# Designing a nanobody against a DUF3224 domain-containing protein

The target, a DUF3224 domain-containing protein from Thermocrispum agreste: MTDNTLTVQTWDEHIVSGSKGTPRVAHAHATYEYAGLIEGASIADALLYYAETGDDGDSTSFALERIEGTVEGRKGSFIVRHEYRISAATHHVSSTFTVVPGSATGELTGMTGSGTTSGSSQTMNYTFEPVFG

The starting nanobody binder, numbered sequentially along its chain: EVQLVESGGGLVQPGGSLRLSCAASDYIFFLVSMGWYRQAPGKGREFVAAIKLNGSTNYADSVKGRFTISRDNSKNTVYLQMNSLRAEDTAVYYCAAKGAMTPDPDYWGQGTQVTVSS

In silico complex, binder last:
């Protein structure tokens, strides 16, 4: 509808450094579908830190995500960089993200901007403030 | 924390059907896969079926065509429809799930007994 949402389509995650039961790093490869201000699909790759025992706190997790589709009806692609937080108590996931300078193509060429994501389920809400070049 | 609760097991005659259910008791995480394993007496635990977030499924060869896995996306609940049951399907059936963005991603239920006998 008119809500700004993204929906996780696939999520493949595995430990890349360290092992279960120790401080470790995992890599997740994910795909998303966007609705609202952004319409289209994306591929994201995240690095996730996990503590030894599942203690939670602010995460140093981050991702790069390439989005392809439209922004306010303008067609193209762009890359965003996310910094994530995961709440242990509520299992809420949130991020702030920015458009990687120079990454936008097509009708989006020169676009910058920033936004947020938040949610605790397959479908998350986002905000995005594009600045067209 | 996520807890998995199975139901629907029981005693059934060969050729009969059962439907197992498994619900996550806490929807704090999204679950990237849910599925079923089984363990017959004196044997190791074996994979039965799994379903991913996007609906794609995978089955053990021994159950293909007879069992159907499905999930309710709104409730993190998985179902296993078991048709044409055989004595060799007798086992404790365990629900399993894998969470995303969690340090301890593997969750298991307590199990529900399925017994196929005449």
């Amino acid at each position: 509808m008119t809500d700004n949402t993204l929906t996780v389509q696939t999520w493949d995650e595995h430990i890349v450094s360290g092992s279960k039961g120790t401080p470790r790093v995992a890599h997740a490869h994910a795909t998303y579908e966007y609705a609202g201000l952004i319409e289209g699909a994306s591929i994201a790759d995240a690095l996730l830190y996990y503590a030894e025992t599942g203690d939670d706190g602010d995460s140093t997790s981050f991702a790069l995500e390439r989005i392809e589709g439209t922004v306010e009806g303008r067609k193209g692609s762009f890359i965003v960089r996310h910094e994530y937080r995961i709440s242990a108590a509520t299992h809420h996931v949130s991020s702030t993200f920015t458009v990687v300078p120079g990454s936008a193509t097509g009708e989006l060429t020169g676009m910058t901007g920033s936004g947020t994501t938040s949610g605790s389920s397959q479908t998350m809400n986002y905000t995005f403030e594009p600045v067209f070049g | 924390e996520v807890q998995l609760v199975e139901s629907g097991g029981g005693l059934v005659q060969p050729g009969g059907s059962l439907r197992l259910s498994c619900a996550a008791s806490d929807y704090i995480f999204f679950l990237v896969s849910m599925g079923w394993y089984r363990q017959a007496p004196g044997k190791g635990r074996e994979f039965v079926a799994a379903i991913k977030l996007n609906g794609s499924t995978n089955y053990a060869d021994s159950v293909k065509g007879r069992f159907t896995i499905s999930r309710d996306n709104s409730k993190n609940t998985v179902y296993l429809q078991m048709n044409s049951l055989r004595a060799e399907d007798t086992a404790v059936y365990y629900c399993a799930a894998k969470g995303a963005m969690t340090p301890d991603p593997d969750y298991w239920g307590q199990g529900t007994q399925v017994t196929v006998s005449s």

All structures and binding changes here are computed predictions, unconfirmed by measurement.

Candidate 1. The binder's CDR3 loop takes three mutations: threonine 102 to isoleucine, proline 103 to leucine and aspartate 106 to tryptophan. The old residues respectively make a backbone hydrogen bond with target Tyr50, another with Arg24, and a salt bridge with Lys20. The binder is predicted to end up binding worse, so the starting design remains the baseline. No reliable bound structure emerges, but losing a charge pair and a rigid proline may contribute.

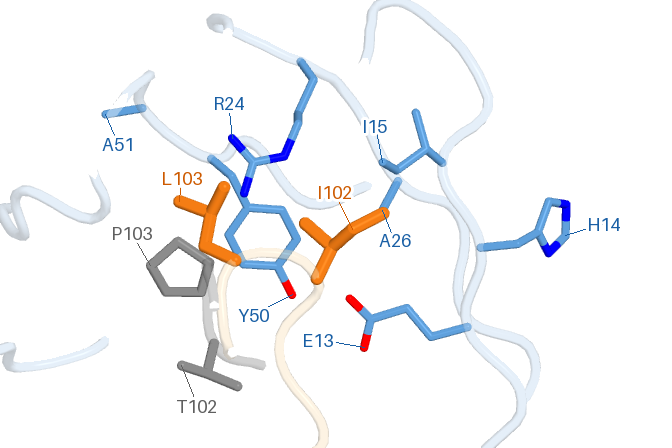
Threonine 102 to isoleucine and proline 103 to leucine are overlaid on the earlier pose, with old side chains gray, new ones orange, and target residues including Arg24 and Tyr50 blue. Throughout, dashed lines are the polar contacts of just the one model drawn; the description keeps to bonds found in a majority of the models.

Candidate 2. The binder changes lysine 52 to tyrosine, asparagine 54 to glutamine and alanine 100 to isoleucine. Lys52 grazes target Asp12, while the other two rest against target Thr10 and Trp11. This variant is expected to bind less tightly than the baseline and is dropped. Its placement is uncertain, though branched isoleucine may fit poorly beside Trp11.

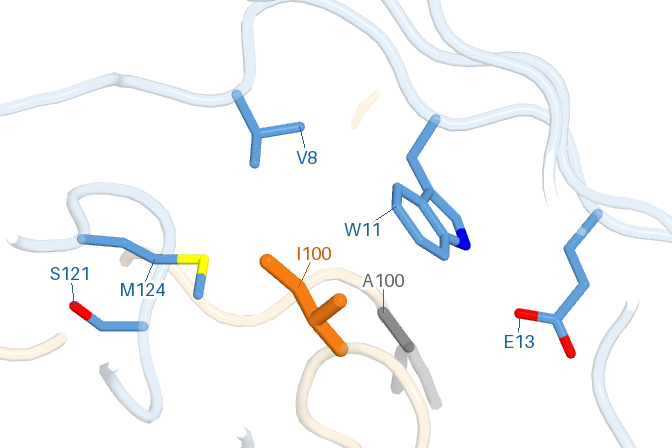
Alanine 100 to isoleucine is shown near target Val8, Trp11 and Met124.

Candidate 3. The mutations are phenylalanine 30 to leucine, leucine 53 to glutamine and methionine 101 to leucine. The first two sites touch target Val8 and Gln122, and Met101 sits in a target pocket of Trp11, Leu48, Tyr84, Ile86 and Val93. Predicted binding is weaker, and the baseline stays. Without a dependable pose, reduced hydrophobic packing is only a plausible explanation.

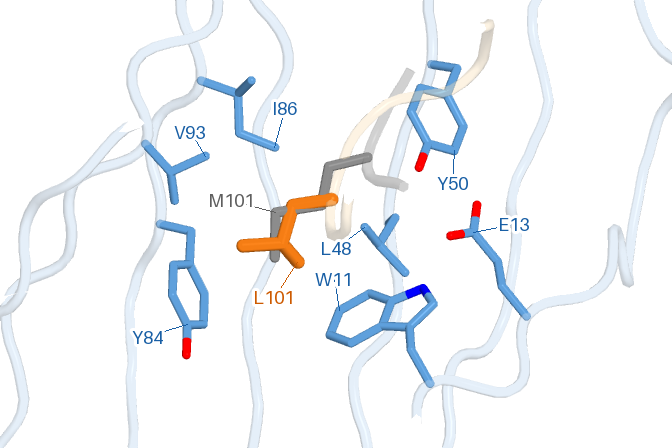
Methionine 101 to leucine is shown among target Trp11, Leu48, Tyr84, Ile86 and Val93.

Candidate 4. CDR3 changes glycine 99 to proline, methionine 101 to phenylalanine and threonine 102 to serine. Gly99 has no lasting contact, Met101 occupies the hydrophobic pocket, and Thr102 makes a backbone hydrogen bond with target Tyr50. When these mutations are modeled, the complex is stabilized, and this becomes the baseline. Phe101 packs against target Trp11, Leu48, Ile86 and Val93, and Ser102 keeps the backbone bond. The aromatic ring probably suits the pocket, while Pro99 may stiffen the loop, but their effects cannot be separated.

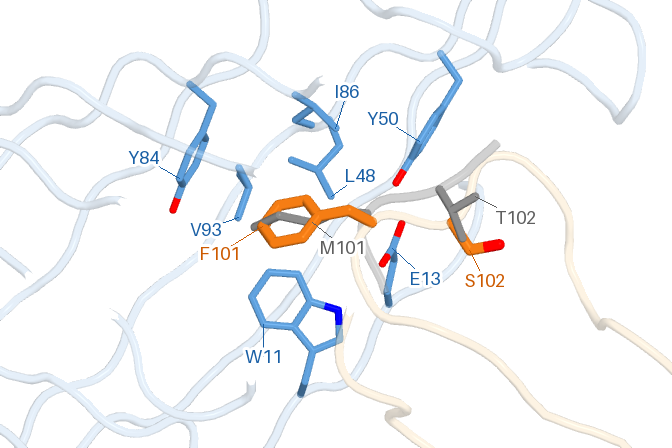
Methionine 101 to phenylalanine and threonine 102 to serine are shown with target Trp11, Leu48, Tyr50 and Ile86.

Candidate 5. The binder changes phenylalanine 29 to tyrosine, phenylalanine 101 to tyrosine and aspartate 104 to serine. Phe29 lies against target His91, His92 and Val93, Phe101 fills the pocket, and Asp104 brushes target Lys20 and Arg24. Computed affinity falls sharply, so the baseline holds. No pose is trustworthy, but burying a hydroxyl in a nonpolar pocket could be costly.

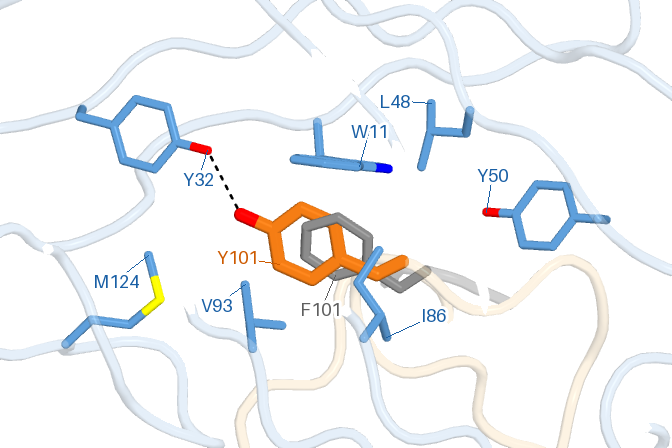
Phenylalanine 101 to tyrosine is shown among target Trp11, Leu48, Ile86 and Val93.

Candidate 6. The mutations are isoleucine 28 to threonine, alanine 100 to proline and proline 105 to phenylalanine. Ile28 in CDR1 touches target Thr90, His91 and Ser120, while the others meet target Trp11 and Lys20. The binder is predicted to end up binding far worse, and nothing is kept. The bound arrangement is unresolved, although proline at 100 may distort the loop next to Phe101.

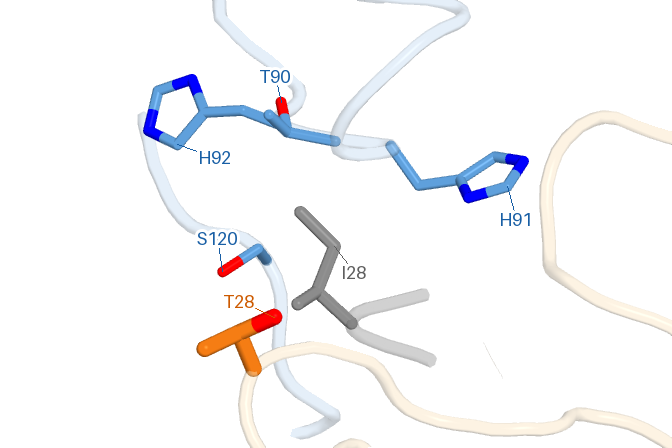
Isoleucine 28 to threonine is shown beside target Thr90, His91, His92 and Ser120.

Candidate 7. The binder changes isoleucine 28 to serine, serine 56 to asparagine and proline 105 to phenylalanine. Ile28 and Pro105 meet the target's His91 patch and Lys20, while Ser56 in CDR2 has no regular partner. This variant is expected to bind less tightly than the baseline and is dropped. Ser28 only skims target Ser120 and Ser121, and neither other new residue holds a contact. Lost packing may outweigh a new salt bridge from binder Lys52 to target Asp12.

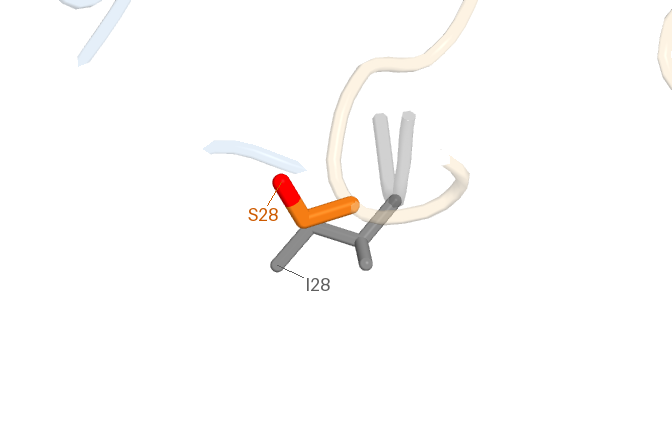
Isoleucine 28 to serine is shown with the old binder overlaid on the new pose and no target residue near enough to draw.

Candidate 8. The mutations are leucine 31 to phenylalanine, alanine 100 to phenylalanine and proline 105 to phenylalanine. Leu31 has no stable contact, Ala100 touches target Trp11, and Pro105 touches target Lys20. Predicted binding is stronger, and all three enter the baseline. Phe100 reaches target Val8, Trp11, Val93 and Met124, while the other new rings make no lasting contact. Binder Lys52 also pairs with target Asp12, and Pro99 meets target His91. Fuller hydrophobic coverage by Phe100 is the likeliest reason, though it is not tested alone.

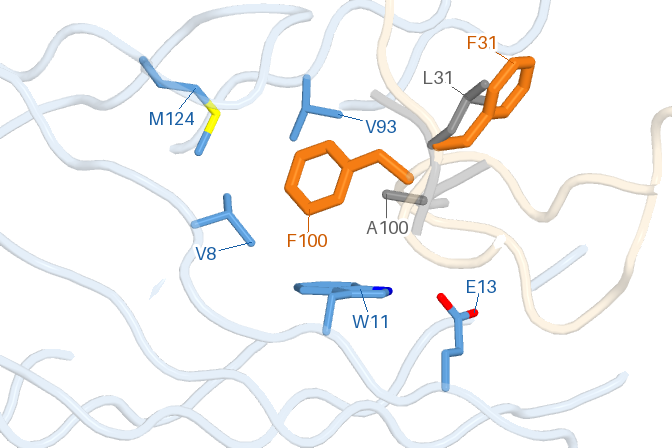
Alanine 100 to phenylalanine and leucine 31 to phenylalanine are shown with target Val8, Trp11, Val93 and Met124.

Candidate 9. The binder changes isoleucine 28 to aspartate, serine 33 to glutamate and asparagine 54 to aspartate. Ile28 now only grazes target Thr90 and Ser120, Ser33 has no consistent partner, and Asn54 rests on target Thr10. Computed affinity increases, making this the baseline. Asp54 still touches Thr10, and the other two acids form no persistent contacts, so the contacts do not explain the gain.

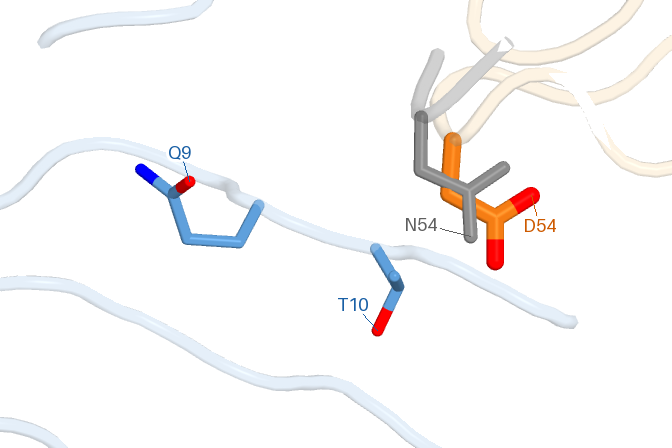
Asparagine 54 to aspartate is shown beside target Gln9 and Thr10.

Candidate 10. The mutations are phenylalanine 30 to glycine, phenylalanine 100 to asparagine and aspartate 104 to serine. Phe30 covers target Val8, Ser121 and Gln122, Phe100 covers target Val8, Trp11 and Met124, and Asp104 meets target Lys20. In the model, the complex is greatly destabilized, and the baseline stays. No convincing pose is found, but removing both rings probably sacrifices much of the packing around Val8.

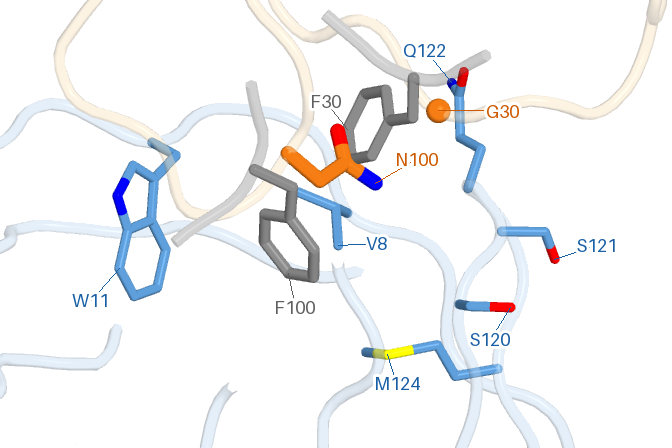
Phenylalanine 100 to asparagine and phenylalanine 30 to glycine are shown with target Val8, Trp11, Gln122 and Met124.

Candidate 11. The binder changes phenylalanine 30 to tyrosine, proline 99 to aspartate and serine 102 to isoleucine. The old residues respectively cover the target's Val8 patch, touch His91 and make a backbone hydrogen bond with Glu13. The binder is predicted to end up binding far worse, and the mutations are discarded. Tyr30 retains only target Gln122, while Asp99 hydrogen-bonds to target His91 and Ile102 packs against it. Binder Phe101 loses its backbone bond with target Tyr50, suggesting that CDR3 shifts unfavorably despite its new contacts.

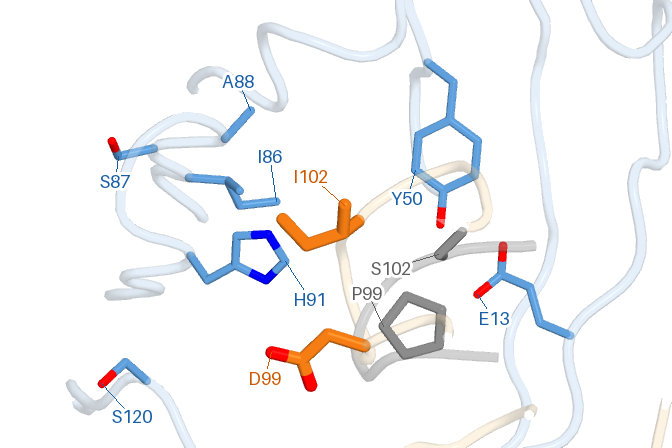
Serine 102 to isoleucine and proline 99 to aspartate are shown with target Glu13, Tyr50 and His91.

Candidate 12. The mutations are aspartate 28 to serine, proline 99 to glycine and phenylalanine 100 to proline. Asp28 has no steady partner, Pro99 touches target His91, and Phe100 spans target Val8, Trp11 and Met124. This variant is expected to bind much less tightly than the baseline and is dropped. Ser28 skims the target, Gly99 loses His91, and Pro100 reaches only Trp11. Reduced packing and altered backbone geometry are likely causes.

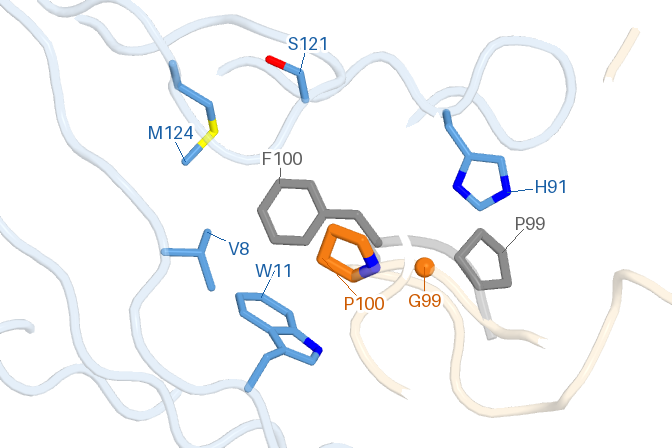
Phenylalanine 100 to proline and proline 99 to glycine are shown with target Val8, Trp11, His91 and Met124.

Candidate 13. The binder changes phenylalanine 30 to tyrosine, aspartate 54 to lysine and aspartate 106 to glutamate. The old residues respectively cover the target's Val8 patch, touch Thr10 and brush Lys20. Predicted binding is much weaker, and the baseline holds. Lys54 and Glu106 gain hydrogen bonds to target Gln9 and His91, but Tyr30 hardly reaches the target, Phe100 loses target Met124, and Phe101 loses target Leu48. The polar bonds apparently cannot offset the rearranged aromatic packing.

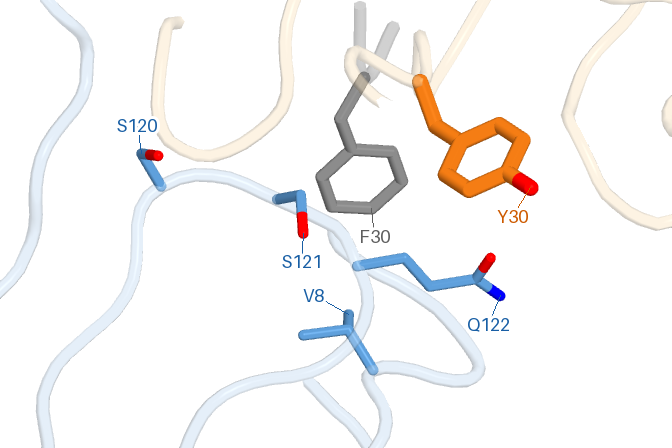
Phenylalanine 30 to tyrosine is shown near target Val8, Ser121 and Gln122.

Candidate 14. The mutations are lysine 52 to arginine, aspartate 106 to serine and tyrosine 107 to leucine. Lys52 forms a salt bridge with target Asp12, while the others lightly touch target Lys20 and His91. The modeled complex is destabilized, so none is kept. Arg52 preserves the bridge, but Ser106 and Leu107 hold no contacts. Binder Pro103 also loses target His14 and Ala26, which suggests a less well seated CDR3.

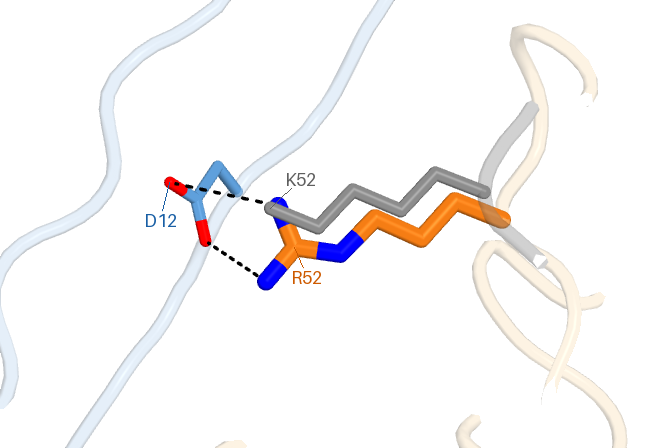
Lysine 52 to arginine is shown beside target Asp12.

Candidate 15. The binder changes aspartate 54 to asparagine, phenylalanine 100 to methionine and tyrosine 107 to glycine. The old residues respectively touch target Thr10, cover the Trp11 patch and graze His91. Computed affinity decreases steeply, and the baseline stays. Asn54 and Met100 keep the same partners, Gly107 has none, and Pro103 again loses target His14 and Ala26. Methionine may pack less well than a flat ring, or glycine may loosen the loop.

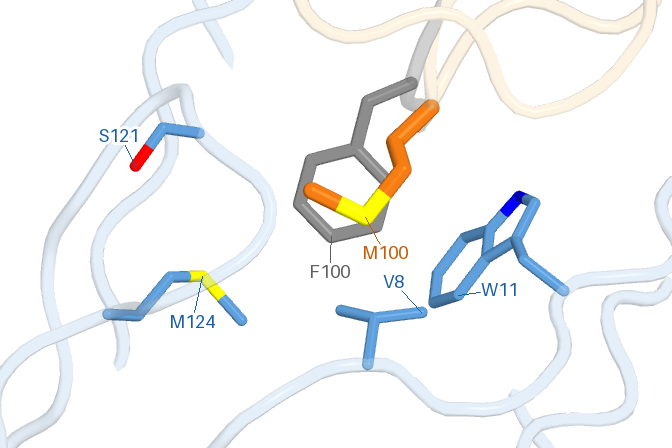
Phenylalanine 100 to methionine is shown with target Val8, Trp11 and Met124.

The best design is candidate 9, which also carries the mutations of candidates 4 and 8 and is predicted to bind far better than the start: EVQLVESGGGLVQPGGSLRLSCAASDYDFFFVEMGWYRQAPGKGREFVAAIKLDGSTNYADSVKGRFTISRDNSKNTVYLQMNSLRAEDTAVYYCAAKPFFSPDFDYWGQGTQVTVSS

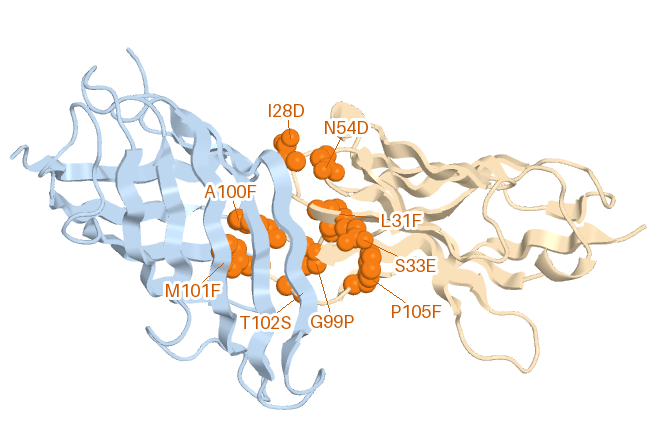
The final complex is shown with the target pale blue, the binder pale orange, and side chains that differ from the start as orange spheres.

The predictions favor a binder that covers the hydrophobic surface around target Trp11 with aromatic rings. Binder Phe101 fills the pocket lined by Leu48, Tyr84, Ile86 and Val93, Phe100 spans Val8, Trp11 and Met124, and Phe30 extends the cover to Ser121 and Gln122. Around this core, they favor Phe29 and a rigid Pro99 against target His91, a small Ser102 making a backbone bond with target Glu13, Pro103 against target His14 and Ala26, and a positive residue at 52 facing target Asp12. Acids at binder positions 28, 33 and 54 are favored as a group, for unclear reasons.

Because every candidate combines mutations, advice on single positions remains an inference. The predictions argue against adding hydroxyls to the binder's rings at 30 and 101, replacing the ring at 100 with a nonaromatic residue, and trading core packing for peripheral hydrogen bonds.